# Nanobody design review: aspartate carbamoyltransferase

The target was aspartate carbamoyltransferase from Burkholderiales.

Target sequence: MRFTLTALTLFAAANVWAGQPHGALERRQETVAQRGAEVMPFELAATVHMFKKTADGGIQQVVARDRSDATQIRLIRRHLREIQQEFMRRDFSSPATIHGNDMPGLATLRNAKPDELLVYYRNVAAGAELVYHGSDAETIKAVHQWFDAQVSDHGADAIEMHHHHSK

Starting nanobody, numbered sequentially along the chain: QVQLQESGGGLVQAGGSLRLSCAVSGIIFSTYSMYWYRQAPGKQRELVAIILPDDYTFYADSAKGRFTISRDNTKNTVYLQMDNLKPEDTAVYYCNARLIDRKYWGQGTQVTVSS

Computed backbone of the complex, before any changes:
Amino acid sequence: MRFTLTALTLFAAANVWAGQPHGALERRQETVAQRGAEVMPFELAATVHMFKKTADGGIQQVVARDRSDATQIRLIRRHLREIQQEFMRRDFSSPATIHGNDMPGLATLRNAKPDELLVYYRNVAAGAELVYHGSDAETIKAVHQWFDAQVSDHGADAIEMHHHHSK
Amino acid sequence: QVQLQESGGGLVQAGGSLRLSCAVSGIIFSTYSMYWYRQAPGKQRELVAIILPDDYTFYADSAKGRFTISRDNTKNTVYLQMDNLKPEDTAVYYCNARLIDRKYWGQGTQVTVSS
Repeated sequence: MRFTLTALTLFAAANVWAGQPHGALERRQETVAQRGAEVMPFELAATVHMFKKTADGGIQQVVARDRSDATQIRLIRRHLREIQQEFMRRDFSSPATIHGNDMPGLATLRNAKPDELLVYYRNVAAGAELVYHGSDAETIKAVHQWFDAQVSDHGADAIEMHHHHSK
Repeated sequence: QVQLQESGGGLVQAGGSLRLSCAVSGIIFSTYSMYWYRQAPGKQRELVAIILPDDYTFYADSAKGRFTISRDNTKNTVYLQMDNLKPEDTAVYYCNARLIDRKYWGQGTQVTVSS
């Protein structure tokens, strides 16, 4: 149980070691975790969700913690292919079910014309990723805002992908 | 100054092919996303195809299966190969280069498809 969270969940929960009382952020993160478990076909504890903002949009990556877990890998890839197609037709109902309809940036993404936002799928080792490409500053900012809100909502279940520190 | 120059348009019979080119100067071409649009008489301008710096491509439904966008970063040029042309493809075709807030348009090239 605790070892399934050791690598990344500990970093995402920088304040968790203090045993905080219930707050608005903690209640929201618990609600998001419950709804995520109901919406996503893979086991959240068996996966790592990473968000990386880029100059022209962002990358959302999901990988299985156990690289040999073919079942989780297949479920991740199937889900990400499905939401890629949904997002290209501006159907964000899956994340809205998890996070609510009022996430920062989401209204802009929902209203993006075909040439303003592209979302495309790539396989990665042990999982898959979605690449978000915005054609203008407004759309790029919306992707960044939406990524930040997702990282905040998921807390220990999500993390921005670490970059190398220097050379 | 940034310049986008389309070429390769003209008159072609239905079922024929054309290859459009757009030569670009005044930018670091490899960092820009490149777009083709078209505008037929009496219609609004519409997207045809997109190619991103990492070579990911996207096609409007009207272009899928018949048109191919490509780029050559050594020549600072984007291409649109148009096969199995139909009279409905008659339009002025425009290239467009985008990076964040920067957008540049070409002057357009006429494509006319006769039956």

All structures and binding effects described here were computed, and none was measured experimentally.

## Round 1

D54G and F58Y in CDR2 were combined with R98K in CDR3. D54 had hydrogen-bonded to target Y120, F58 lay against target M88 and L118, and R98 formed a salt bridge with target D115.

Predicted affinity increased, and this design became the incumbent. Y58 kept both contacts and added target P114, while G54 had no lasting partner and K98 only grazed target D115 and S135. The added packing may have outweighed the lost polar contacts, but no substitution was tested alone.

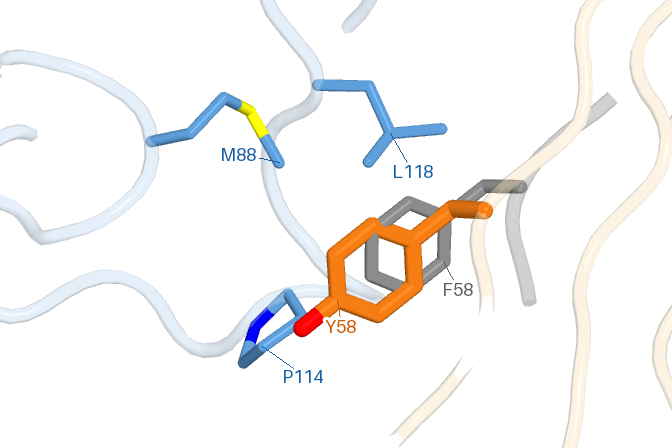
F58Y beside target M88, P114 and L118, with the old side chain gray, the new one orange and target residues blue. These views use one predicted model apiece and draw its polar contacts as dashes; the text goes by what most predictions agree on, which may be fewer bonds.

## Round 2

L52V shortened a CDR2 side chain resting on target strand residues L118, Y120 and H133. I100D put a charge in CDR3, where isoleucine had brushed target A55, S135, D136 and I140.

The pair was expected to hurt badly and was dropped. The model could not place the binder reliably. Valine's shorter reach or the cost of desolvating aspartate could have been responsible.

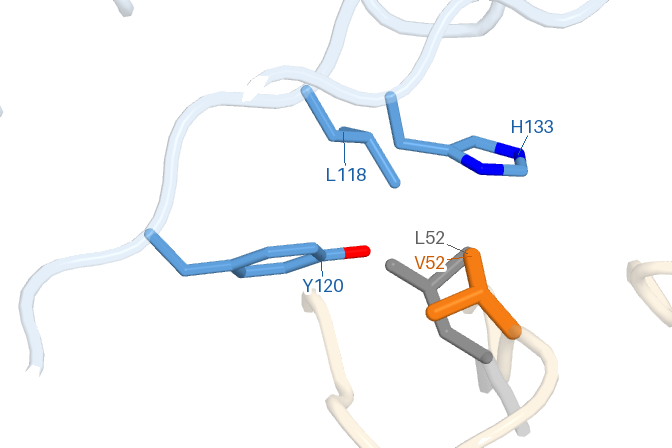
L52V with target L118, Y120 and H133.

## Round 3

D55G in CDR2 and R102I in CDR3 replaced two charged residues, neither in steady contact with the target.

The combination was computed to be favorable and was carried forward. Neither new residue engaged the target, but binder Y56 regained a starting contact with target L118. Glycine may have let its neighbor settle there, although R102I could also have contributed.

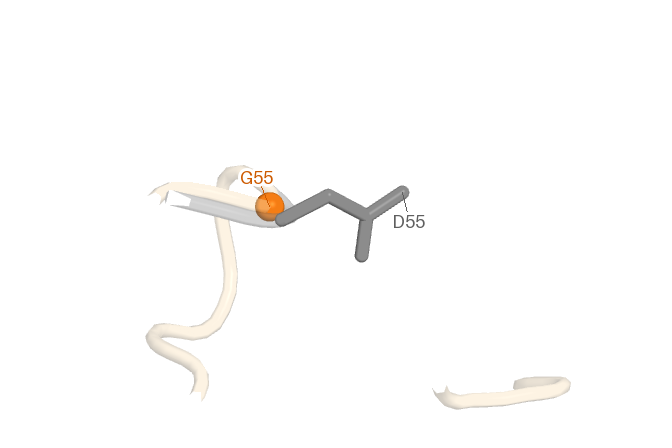
D55G, with no target residue near enough to draw.

## Round 4

I100M and D101Y altered adjacent CDR3 residues. I100 had leaned on target I140, while D101 touched target A137 and hydrogen-bonded to its backbone.

By the model, this variant was far less likely to bind, and the incumbent stayed. No dependable binding arrangement emerged. Flexible methionine or bulky tyrosine may have fitted poorly against these helical residues.

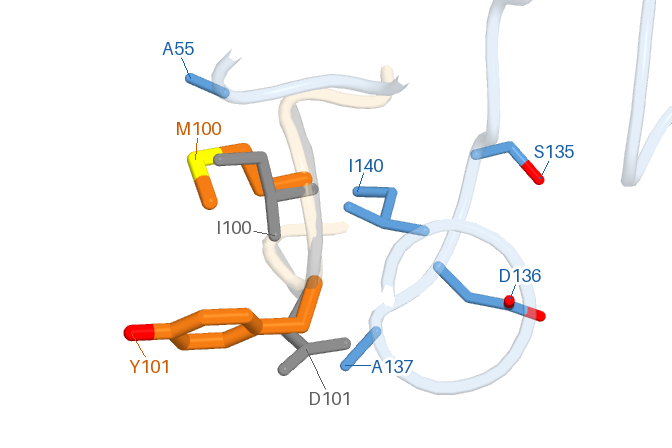
I100M and D101Y with target A55, S135, D136, A137 and I140.

## Round 5

S33A removed a CDR1 hydroxyl that had hydrogen-bonded to target H133.

The substitution was expected to enhance affinity and joined the incumbent. A33 made only faint contact with the histidine. The hydrogen bond may have been worth less than the cost of stripping water from serine.

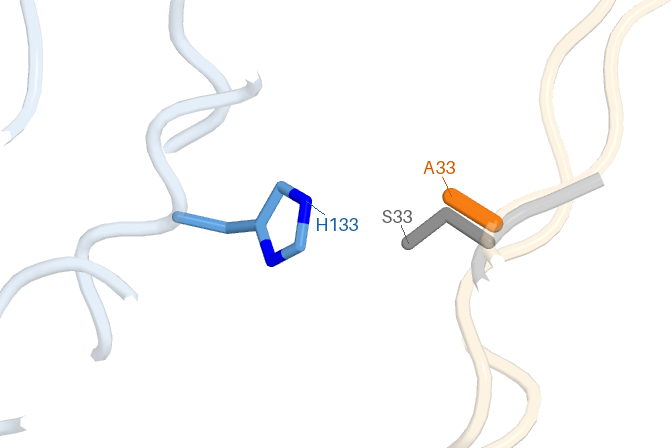
S33A beside target H133.

## Round 6

Y56R exchanged a CDR2 ring, which had covered target L118 and Y120, for a long cationic side chain.

Predicted affinity decreased sharply, so Y56 was retained. The variant could not be positioned with confidence. These strand residues probably favored a broad, uncharged surface that arginine could not supply.

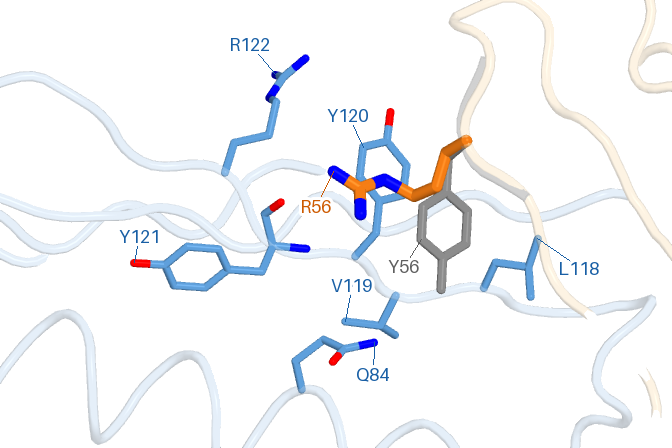
Y56R laid onto the earlier pose, with target Q84, L118, V119, Y120, Y121 and R122.

## Round 7

L52F enlarged the CDR2 leucine seated against target L118, Y120 and H133.

It was computed to be strongly unfavorable and was discarded. With no reliable complex to inspect, the likeliest explanation was that a rigid ring crowded a space suited to leucine.

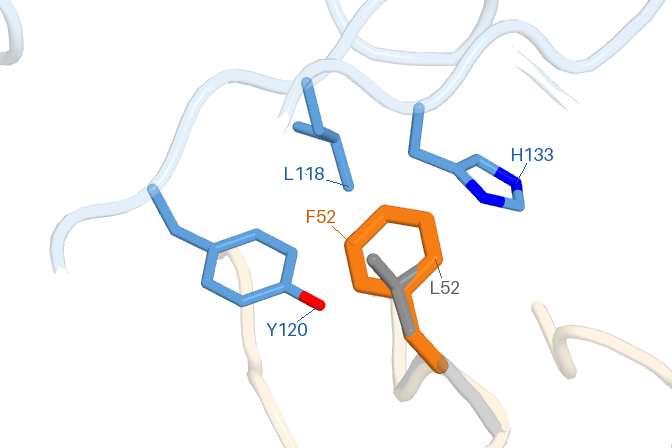
L52F laid onto the earlier pose, with target L118, Y120 and H133.

## Round 8

T31K added a positive charge at a CDR1 position with no persistent target contact.

Predicted affinity was essentially unchanged, and the incumbent kept T31. Lysine found no partner either, suggesting that this position lay outside the interface.

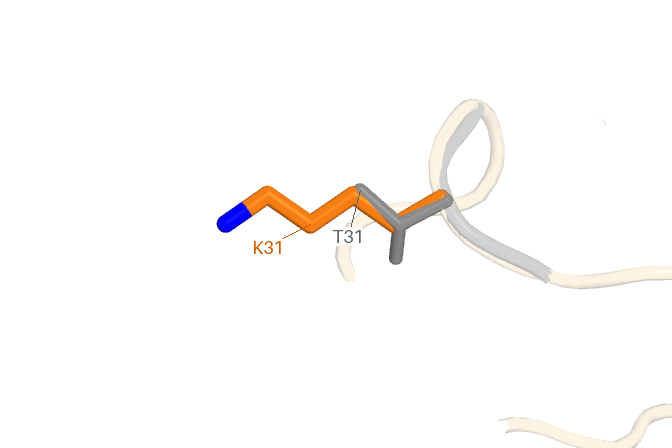
T31K, with no target residue within drawing range.

## Round 9

I50W in CDR2 accompanied K98H and D101S in CDR3. I50 had contacted target D115 and L118, and K98 by now formed a salt bridge with that aspartate. D101 touched target D136 and hydrogen-bonded to the target A137 backbone.

The trio was expected to reduce affinity greatly and was not adopted. The binder's placement became uncertain. Tryptophan's bulk or a mostly neutral histidine in place of the salt bridge could explain this, but the effects were inseparable.

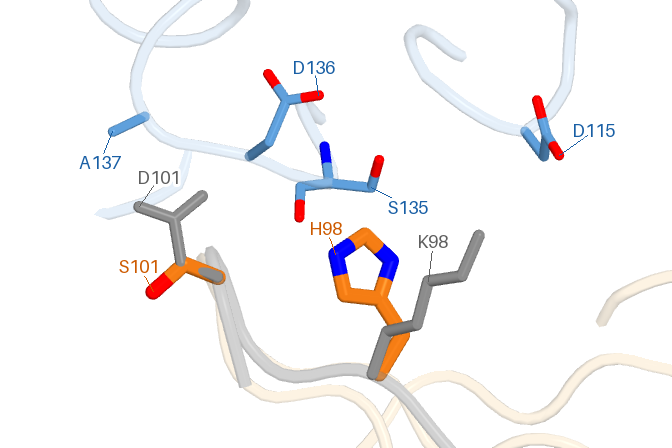
D101S and K98H laid onto the earlier pose, with target D115, S135, D136 and A137.

## Round 10

Y35L in CDR1 came with I100T and D101G in CDR3. Y35 had pressed against target D115, I100 spanned target D136, A137 and I140, and D101 engaged target D136 and A137.

Binding became much less likely in the model, and the incumbent stood. The binder shifted: L35 only skimmed target D115, T100 grazed target D56, V131 and H133, and the G101 backbone hydrogen-bonded to target D56 and H133.

Binder I50, L52 and P53 picked up target P114, M88 and Y120, respectively. However, L52 lost target L118 and H133, and Y56 also left L118. The smaller side chains may have stopped holding CDR2 in register with the target strands.

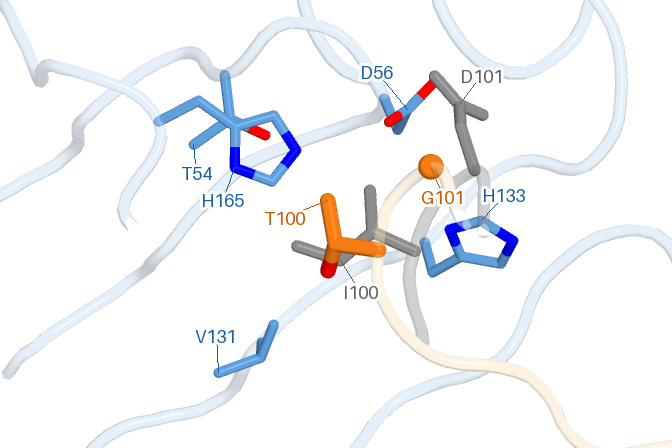
I100T and D101G, with the old binder laid onto the new pose beside target T54, D56, V131, H133 and H165.

## Round 11

D101G alone removed the CDR3 side chain that met target D136 and the A137 backbone.

The change was computed to be about neutral, and D101 remained. G101 formed a backbone-to-backbone hydrogen bond with target S135, and I100 gained target A55, perhaps compensating. This pointed to Y35L, I100T or the combined changes as the problem in round 10.

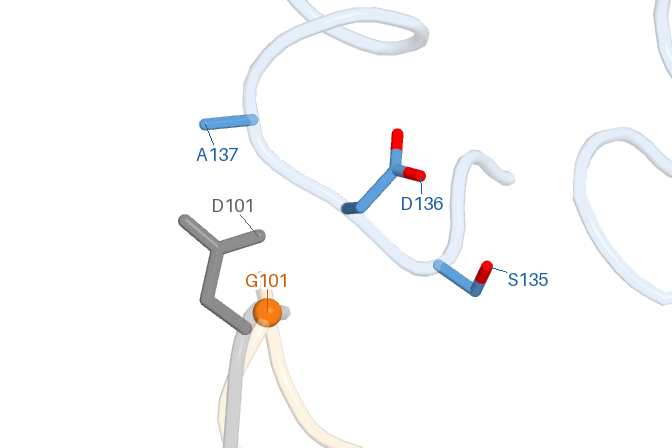
D101G with target S135, D136 and A137.

## Round 12

I100L and D101N changed branching and charge in CDR3. I100 had rested on target D136, A137 and I140, with D101 engaging the first two.

Predicted affinity decreased steeply, and neither was kept. N101 preserved the hydrogen bond to the target A137 backbone, but L100 lay against target D56 instead of its former partners. Since position 101 had tolerated glycine, losing isoleucine's fit was the likelier cause, though it was not isolated.

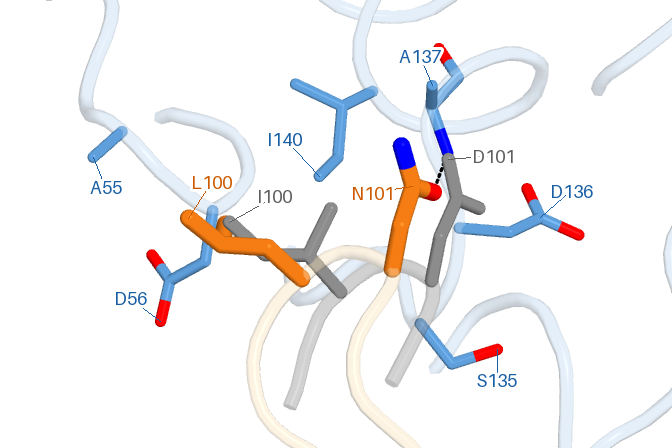
I100L and D101N with target A55, D56, S135, D136, A137 and I140.

## Round 13

Y56R in CDR2 was joined by I100L and D101R in CDR3. Y56 had covered target L118 and Y120, both CDR3 residues met target D136 and A137, and I100 also reached target I140.

The set was expected to hurt severely and was rejected. No trustworthy pose resulted. Y56R had done the same alone and may have sufficed, so little could be inferred about R101.

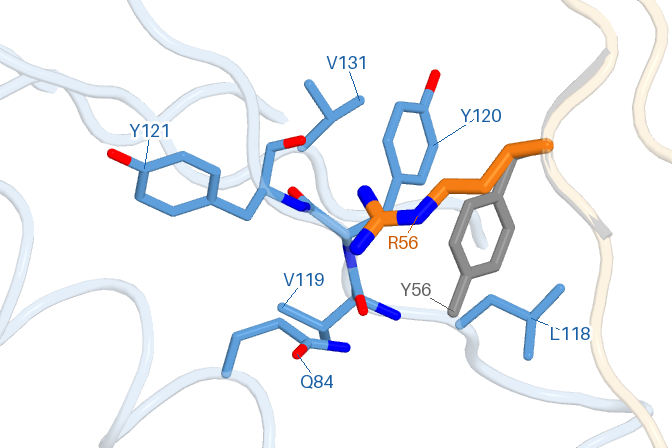
Y56R laid onto the earlier pose, with target Q84, L118, V119, Y120, Y121 and V131.

## Round 14

Y56D put a short acid in place of the CDR2 ring lying on target L118 and Y120.

The model judged the variant far less likely to bind, and tyrosine stayed. No convincing complex formed. With both charges disfavored here, lost nonpolar packing was a more plausible cause than the sign of the charge.

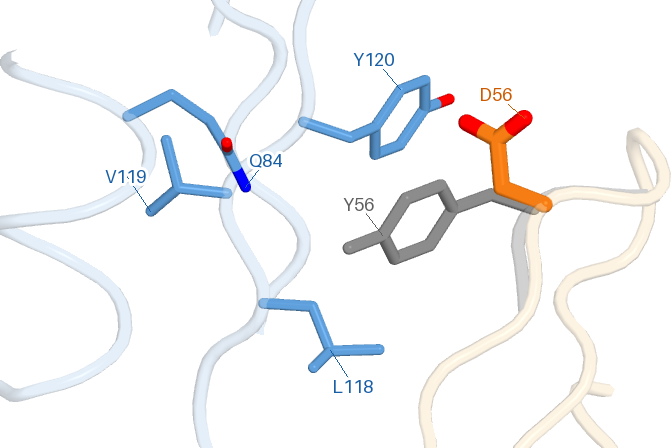
Y56D laid onto the earlier pose, with target Q84, L118, V119 and Y120.

## Round 15

Y58W enlarged the CDR2 ring touching target M88, P114 and L118. D101E lengthened the CDR3 acid contacting target D136 and the A137 backbone.

Together they were computed to be highly unfavorable, leaving the incumbent in place. W58 kept target P114 and L118 but lost M88. E101 touched target A137 without the hydrogen bond, and framework Y37 lost its packing against target D115. Either larger side chain could have disturbed the fit.

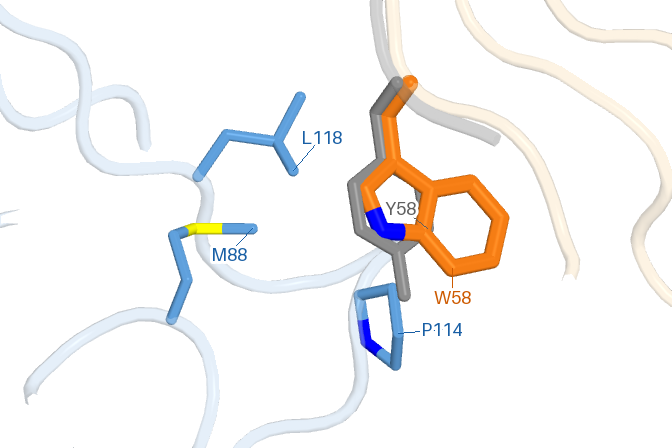
Y58W with target M88, P114 and L118.

## Final design and target preferences

The best design was the incumbent from round 5, carrying S33A, D54G, D55G, F58Y, R98K and R102I. Its predicted binding was far better than that of the starting nanobody, with moderate confidence in the modelled interface.

Final sequence: QVQLQESGGGLVQAGGSLRLSCAVSGIIFSTYAMYWYRQAPGKQRELVAIILPGGYTYYADSAKGRFTISRDNTKNTVYLQMDNLKPEDTAVYYCNAKLIDIKYWGQGTQVTVSS

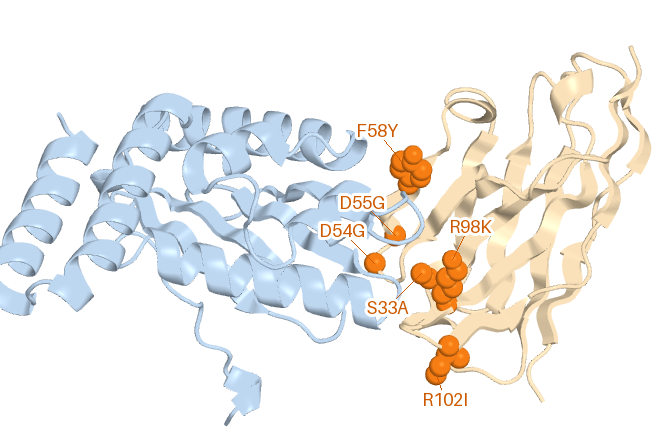
The final complex, with the target pale blue, the binder pale orange and side chains differing from the start as orange spheres.

The predictions favored a closely fitted, nonpolar CDR2 surface around target L118, formed by binder I50, L52, Y56 and Y58. The clearest preferences were leucine over phenylalanine at 52 and tyrosine over either charge at 56. Target D115 was a second anchor, surrounded by binder Y35, L47 and I50, hydrogen-bonded by Y37 and paired with cationic K98. In CDR3, β-branched I100 appeared to suit target D136, A137 and I140. Every variant replacing it was predicted to bind much worse, though each carried other substitutions.

The model also favored alanine at binder position 33, accepted glycines at 54 and 55 within improved combinations, and tolerated K31 and G101. On the weaker evidence of combined substitutions, it argued against tryptophan at 50 or 58, valine at 52, leucine at 35 and histidine at 98. Overall, the predictions favored preserving the shapes of the central side chains and trimming polar ones at the rim.